# Side-chain changes in a nanobody directed at a Peribacillus recombinase

The target was a recombinase family protein from Peribacillus, possibly a single domain of it. The site examined comprised a loop and neighbouring helices, and the binder was a 112-residue nanobody. Every structure and binding outcome described here was computed, not measured.

Target sequence: MLIKTVAIYNRISRDNNESEDVLLNHRTITKRLCESKSYKYKLYEEIESGGKFEERKVLLQLLKDIAQGLYDGLVVVELSRIARDNLYSQMIAKVLEENDVPIITPSRIFNLNDESDRFMFDVSLTFI

Starting nanobody: EVQLVESGGGLVQAGGSLRLSCVASGITLSSNLIAWYRQPPGNERDWVATIFLSVTLYADSVKGRFTVSRDNAKNTLYLQMNSLEPEDTATYYCWDFINKIWGQGTLVTVSS

Structure prediction before any mutation:
Amino acid sequence: MLIKTVAIYNRISRDNNESEDVLLNHRTITKRLCESKSYKYKLYEEIESGGKFEERKVLLQLLKDIAQGLYDGLVVVELSRIARDNLYSQMIAKVLEENDVPIITPSRIFNLNDESDRFMFDVSLTFI
Amino acid sequence: EVQLVESGGGLVQAGGSLRLSCVASGITLSSNLIAWYRQPPGNERDWVATIFLSVTLYADSVKGRFTVSRDNAKNTLYLQMNSLEPEDTATYYCWDFINKIWGQGTLVTVSS
Repeated sequence: MLIKTVAIYNRISRDNNESEDVLLNHRTITKRLCESKSYKYKLYEEIESGGKFEERKVLLQLLKDIAQGLYDGLVVVELSRIARDNLYSQMIAKVLEENDVPIITPSRIFNLNDESDRFMFDVSLTFI
Repeated sequence: EVQLVESGGGLVQAGGSLRLSCVASGITLSSNLIAWYRQPPGNERDWVATIFLSVTLYADSVKGRFTVSRDNAKNTLYLQMNSLEPEDTATYYCWDFINKIWGQGTLVTVSS
């Protein structure tokens, strides 16, 4: 799969006392990754409270944009920034799988249609 | 301004089928995170099914028997309930996760 245009998703949580400095650092990391791979990108950034999926309005909009075919990949600092809870992680994974959108991190690319990559995504919820 | 109105409930014999409707106004269902819940008599509300974009999720107790679908032209969410059992007796509600709005509910009674 050729990756040319990606979405960057960066999230911090007020519940974990994460400051905007953390968001700025994650923005730098993900932008640098995209620049090193010559990806065109758009930023989706979210500061959340409460941890409820329905209050992640930026993520919801991103999933809608992915379903419309706007992106070849989703760039995050780490898998745990996408998934928070088991029920909605299944929903997120299905949207990505149905649209053939891999998750791209600094360490590697995860394709959720691959059983071992899907297992790695699923277990990222267990260690939070 | 935002309203969800359920309908289609009634009395049905075990093994029967029923289709519930949830008509939305003031929002567009195709772009929202919407669910069906049910409240059995004397109990708390239980999650039944959720739909977002093309993705549907179901509670284990209804998987294979219930199907959620959406008609975007009518701004209506459906719950097709097949192979109904007495334990499916409940008031069924639509829930909009984004606007935090419940419908008024529609009563389903499954007789043995």

Residues are numbered sequentially along each chain, not by an antibody convention. Each mutant was made from, and compared with, the parent sequence, meaning the best design at that point.

## 1. Leu53Glu

Leu53, in the binder's CDR2, had no assignable contacts because the starting design lacked a reliable pose. With Leu53Glu, binding was expected to decrease. The mutant could not be placed confidently either, so no contact explained the decline, and leucine stayed.

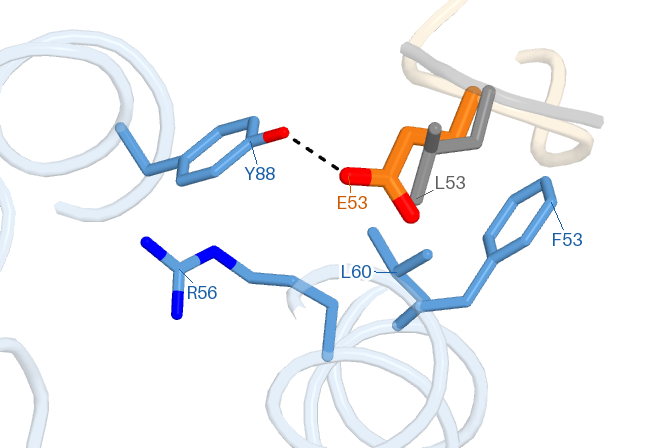
Leu53Glu near target Phe53, Arg56, Leu60 and Tyr88, with the old binder laid onto the new pose (old side chain gray, new orange, target blue). In every panel, a dashed line is a polar contact in that particular model; a bond that most other predictions lack is treated as absent in the text.

## 2. Lys100Met

Lys100, in CDR3, likewise had no known partner. The prediction for Lys100Met was that binding went up. A pose emerged with methionine against target Phe53, suggesting that an uncharged, flexible chain suited the aromatic ring better than lysine did. This mutant became the parent sequence.

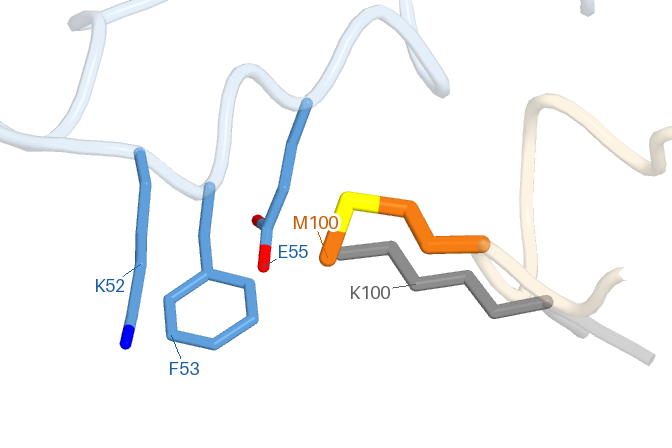
Lys100Met with target Lys52, Phe53 and Glu55.

## 3. Ile98Thr

Ile98, in CDR3, rested on target Leu60. Given Ile98Thr, the model expected improved binding. Threonine lay against target Glu55 and hydrogen-bonded to it, while the binder's framework residues Tyr37 and Trp102 reached target Phe53. The hydroxyl may have helped seat the binder on the acidic loop, and the change was kept.

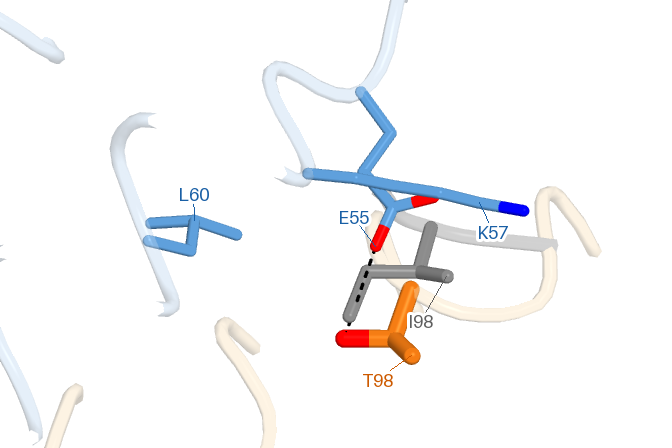
Ile98Thr with target Glu55, Lys57 and Leu60.

## 4. Ser31Asp, Thr50Val and Ser54Thr

Ser31, in CDR1, made a backbone hydrogen bond to target Lys64. In CDR2, Thr50 touched target Leu87 and Ser54 hydrogen-bonded to target Glu98. Together, the three changes raised the predicted affinity.

Asp31 only grazed Lys64, whereas Val50 and Thr54 preserved their predecessors' contacts. Binder Trp47 gained a hydrogen bond to target Asn86 and packing against Gln90. Valine plausibly matched the nonpolar Leu87 better, but no single change could be credited. All three were carried forward.

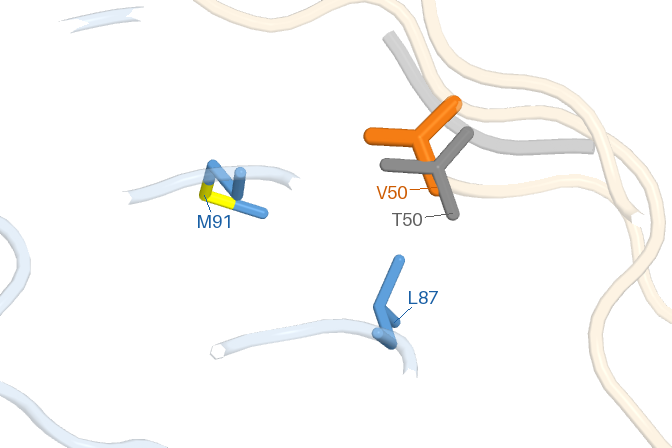
Thr50Val with target Leu87 and Met91.

## 5. Ile34Leu

Ile34, in CDR1, had no persistent contact with the target. The Ile34Leu mutant was predicted to bind about as well as its parent. Leucine also stayed off the interface, which probably explained the tolerance, although binder Trp47 lost target Asn86 and Gln90, and binder Phe97 lost Glu55. The parent sequence stood.

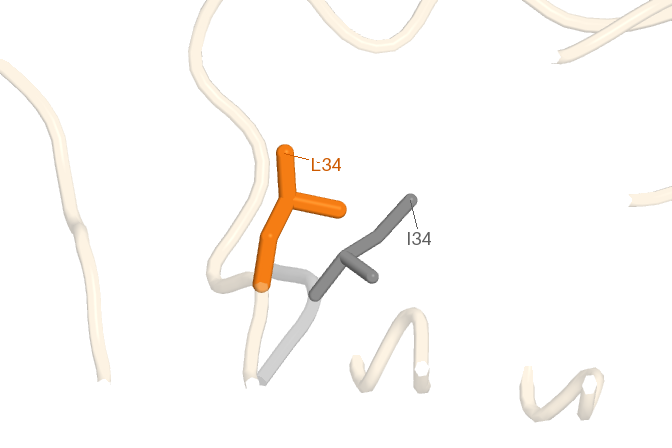
Ile34Leu, with no target residue close enough to draw.

## 6. Val55Lys

Val55, in CDR2, sat against target Lys94 and Val95. Once Val55Lys was introduced, binding was expected to fall. The binder adopted a different pose, with lysine hydrogen-bonded to target Asn99. A long, charged chain was probably a poor substitute for compact nonpolar packing, particularly beside another lysine. Valine was retained.

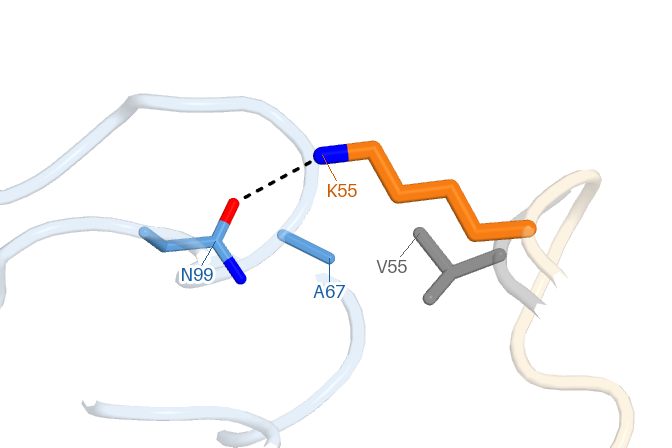
Val55Lys near target Ala67 and Asn99, with the old binder laid onto the new pose.

## 7. Leu57Ile

Leu57, in CDR2, lay across target Gln90, Met91 and Lys94. For Leu57Ile, the forecast was essentially flat. Isoleucine reached the same three residues, suggesting that branching mattered little here, though binder Trp47 lost target Asn86 and Gln90, and binder Phe97 lost Tyr88. The change was not adopted.

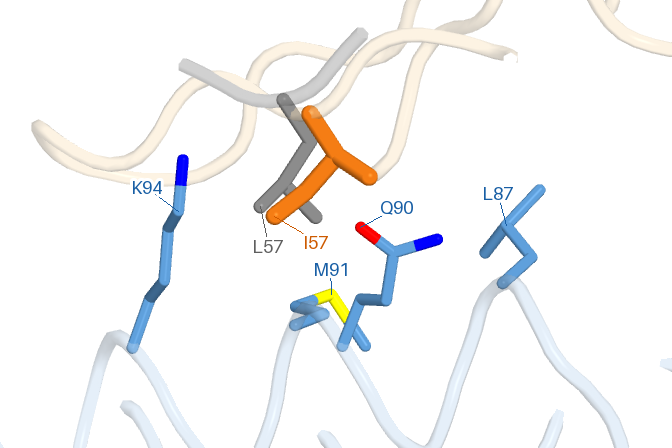
Leu57Ile with target Leu87, Gln90, Met91 and Lys94.

## 8. Val50Phe, Val55Gln and Thr98Tyr

In CDR2, Val50 touched target Leu87, and Val55 touched Lys94 and Val95. In CDR3, Thr98 hydrogen-bonded to target Glu55. Given all three changes, the model expected diminished binding.

In an altered pose, Phe50 met target Met91 and Val95, Gln55 hydrogen-bonded to Asn99, and Tyr98 lay on Phe53, Lys57 and Leu60. The larger side chains may not have fitted the earlier arrangement, but their effects were inseparable. None was kept.

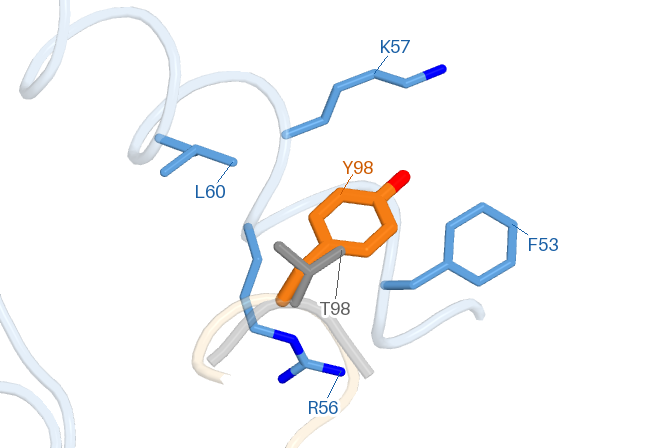
Thr98Tyr near target Phe53, Arg56, Lys57 and Leu60, with the old binder laid onto the new pose.

## 9. Leu33Ala and Phe97Met

Leu33, in CDR1, contacted target Leu60, Tyr88 and Met91, while Phe97, in CDR3, contacted Phe53, Glu55, Leu87 and Tyr88. With both changes, the computed affinity rose.

Ala33 kept only Leu60, and Met97 settled against Leu87, Tyr88 and Met91. Binder Tyr37 gained target Leu87, Val50 gained Met91, and Asp31 formed a backbone hydrogen bond to Lys64. Binder Trp47 lost Gln90, and Thr98 lost its bond to Glu55. Reduced bulk may have let the surfaces fit more closely, and the pair entered the parent sequence.

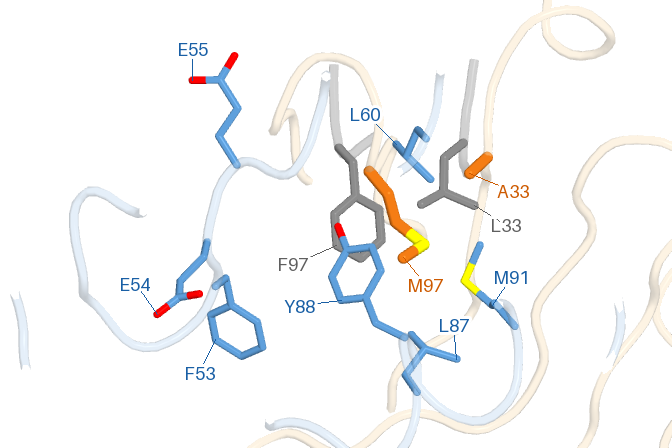
Phe97Met and Leu33Ala with target Phe53, Glu54, Glu55, Leu60, Leu87, Tyr88 and Met91.

## 10. Asn32Leu

Asn32, in CDR1, did not consistently touch the target. The Asn32Leu mutant was predicted to be comparable to its parent. Leucine found no partner either, so its hydrophobicity apparently went unused, and asparagine remained.

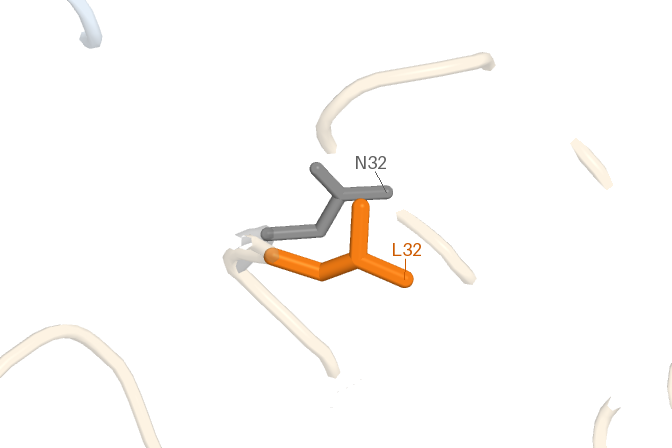
Asn32Leu, with no target residue near enough to show.

## 11. Ile34Leu, Leu57Ser and Trp95Leu

Ile34 lay away from the target, Leu57 covered target Gln90, Met91 and Lys94, and Trp95, in CDR3, touched target Phe53. With these three changes, binding was expected to increase.

Neither new leucine made a lasting contact, and Ser57 merely brushed Gln90 and Lys94. However, binder Trp47 packed against target Asn86, Thr56 made a backbone hydrogen bond to Lys94, and Met100 regained Phe53, although Met97 lost Met91. Ile34Leu alone had been neutral, so trimming positions 57 and 95 may have helped their neighbours approach. All three were kept.

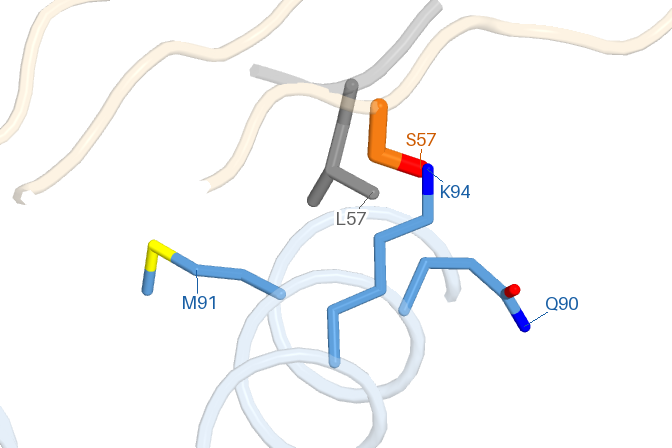
Leu57Ser with target Gln90, Met91 and Lys94.

## 12. Val55Lys

In the new parent sequence, Val55 nestled against target Lys94, Val95 and Glu98. This time, the prediction for Val55Lys was that binding went sharply down. Lysine still touched Lys94 and formed a salt bridge with Glu98, but it left Val95, and binder Thr54 lost its hydrogen bond to Glu98. The ion pair apparently could not repay those losses, and valine stayed.

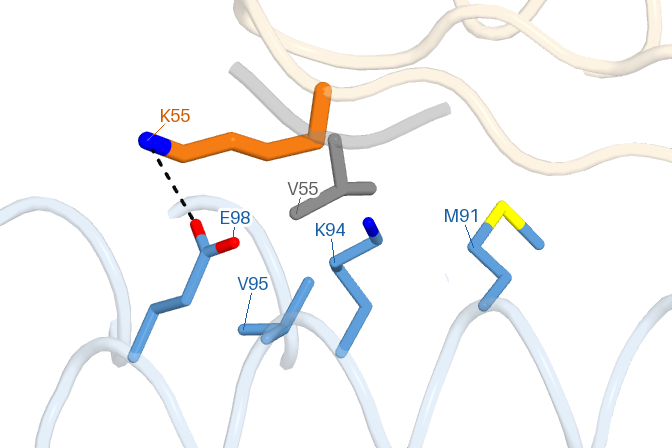
Val55Lys with target Met91, Lys94, Val95 and Glu98.

## 13. Ser57Leu, Met97Asp and Met100Gln

Ser57 skimmed target Gln90 and Lys94. In CDR3, Met97 rested on target Leu87 and Tyr88, and Met100 on Phe53, Glu54 and Glu55. Given these changes, the model expected greatly diminished binding.

Leu57 recovered its former contacts, but Asp97 offered only a hydrogen bond to Tyr88, and Gln100 scarcely reached Phe53. Binder Tyr37 lost target Leu87, and Trp47 lost Asn86. Placing polar groups against hydrophobic surface was a likely cause, though no change was isolated. The mutant was discarded.

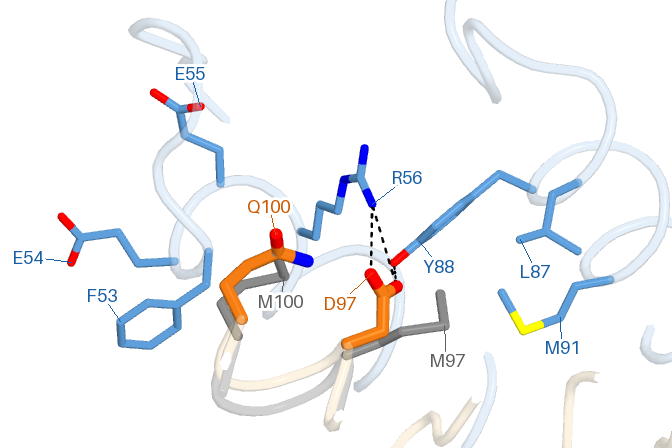
Met97Asp and Met100Gln with target Phe53, Glu54, Glu55, Arg56, Leu87, Tyr88 and Met91.

## 14. Asp31Glu, Thr54Val and Met97Phe

Asp31 lightly touched target Lys64, Thr54 hydrogen-bonded to Glu98, and Met97 lay on Leu87 and Tyr88. This combination lowered the predicted affinity steeply, and no reliable pose remained. Valine lacked the hydroxyl that had bonded to Glu98, and phenylalanine may have crowded the remodelled interface, although earlier parents had accommodated it. The cause stayed uncertain, and nothing was retained.

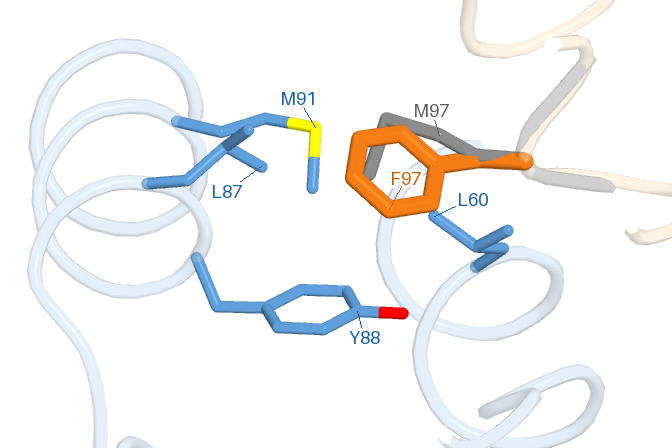
Met97Phe with target Leu60, Leu87, Tyr88 and Met91.

## 15. Val55Phe

Val55 again began against target Lys94, Val95 and Glu98. The Val55Phe mutant was predicted to be a far weaker binder. The ring lay on Gln90, Met91 and Lys94 instead, while binder Tyr37 lost target Leu87 and Trp47 lost Asn86. Hydrophobicity alone thus seemed insufficient: every replacement tried here was larger than valine, and every one left Val95. The parent sequence was unchanged.

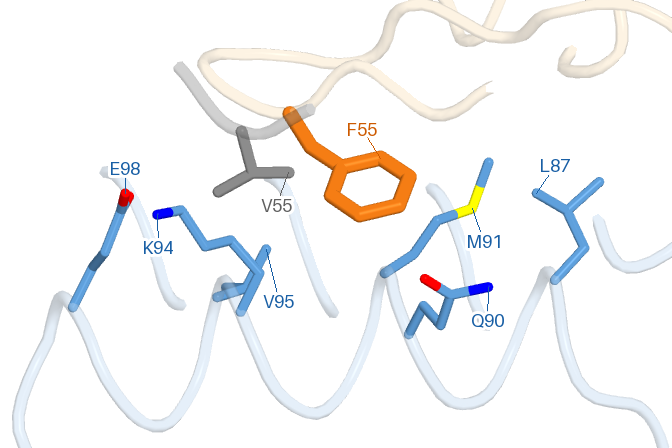
Val55Phe with target Leu87, Gln90, Met91, Lys94, Val95 and Glu98.

## 16. Ala33Pro and Val50Thr

Ala33 touched target Leu60, and Val50 touched Leu87 and Met91. With both changes, binding was expected to fall markedly, and the binder could no longer be placed with confidence. Proline may have distorted CDR1, while threonine returned a hydroxyl to a nonpolar patch. Earlier parents had held a pose with Thr50, which cast suspicion on proline without proving it responsible. Neither change was kept.

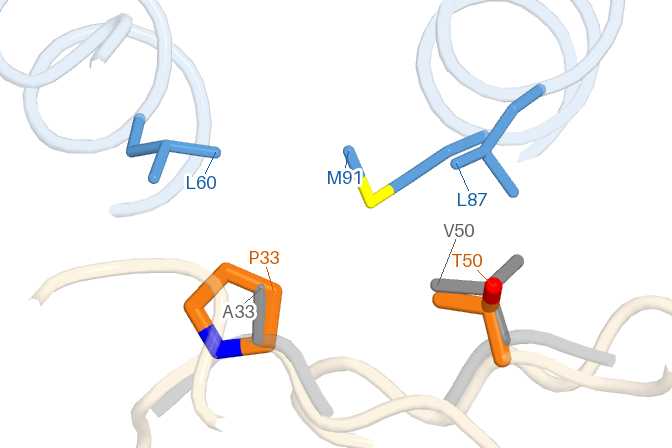
Ala33Pro and Val50Thr with target Leu60, Leu87 and Met91.

## 17. Phe52Val

Phe52, in CDR2, spanned target Leu60, Leu63, Lys64 and Met91. The forecast for Phe52Val was weaker binding. Valine reached only Leu63 and Met91; binder Leu53 gained target Gln68, but Thr54 lost its bond to Glu98. The large ring was probably needed to bridge this hydrophobic surface, and it was retained.

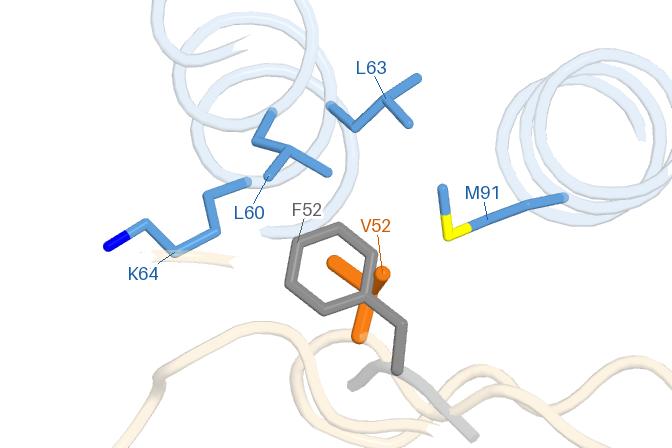
Phe52Val with target Leu60, Leu63, Lys64 and Met91.

## The resulting design and the target's preferences

The best design overall was mutant 11, which had a confidently modelled interface and was predicted to bind far better than the start. It carried Ser31Asp, Leu33Ala, Ile34Leu, Thr50Val, Ser54Thr, Leu57Ser, Trp95Leu, Phe97Met, Ile98Thr and Lys100Met.

Final nanobody: EVQLVESGGGLVQAGGSLRLSCVASGITLSDNALAWYRQPPGNERDWVAVIFLTVTSYADSVKGRFTVSRDNAKNTLYLQMNSLEPEDTATYYCLDMTNMIWGQGTLVTVSS

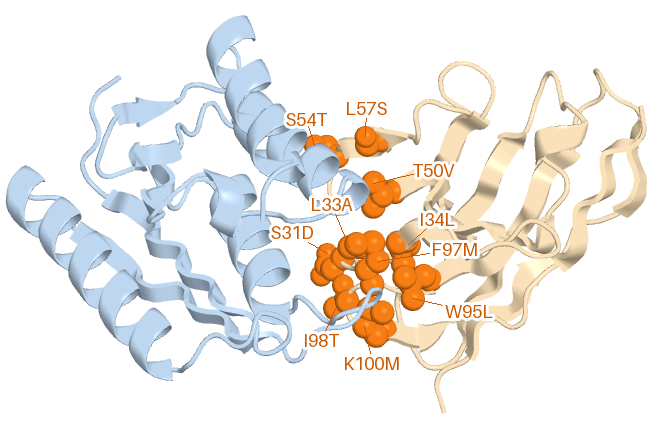
The whole final complex, with the target pale blue, the binder pale orange and side chains that differ from the start as orange spheres.

The predictions favored nonpolar side chains of well-matched size over the target's hydrophobic surface. Binder position 52 suited a large ring across Leu60, Leu63, Lys64 and Met91, and position 55 a compact valine against Lys94 and Val95. Methionine at 100 covered target Phe53, together with framework Tyr37 and Trp102. On evidence from combined changes, Val50 and Met97 suited the patch formed by target Leu87, Tyr88 and Met91, and smaller residues suited positions 33, 57 and 95.

Polar contacts bordered this core. The favored design paired a hydroxyl at binder position 54 with target Glu98, the backbone of Thr56 with Lys94, Trp47 with Asn86, and Glu44 with Lys52. Single changes at the non-contacting positions 32 and 34 offered no predicted gain.

The predictions argued against charge or bulk at position 55, a smaller side chain at 52 and glutamate at 53, and less conclusively against polar residues at 97 and 100 or proline at 33. They did not favor a new salt bridge or hydrogen bond that came at the expense of close nonpolar packing.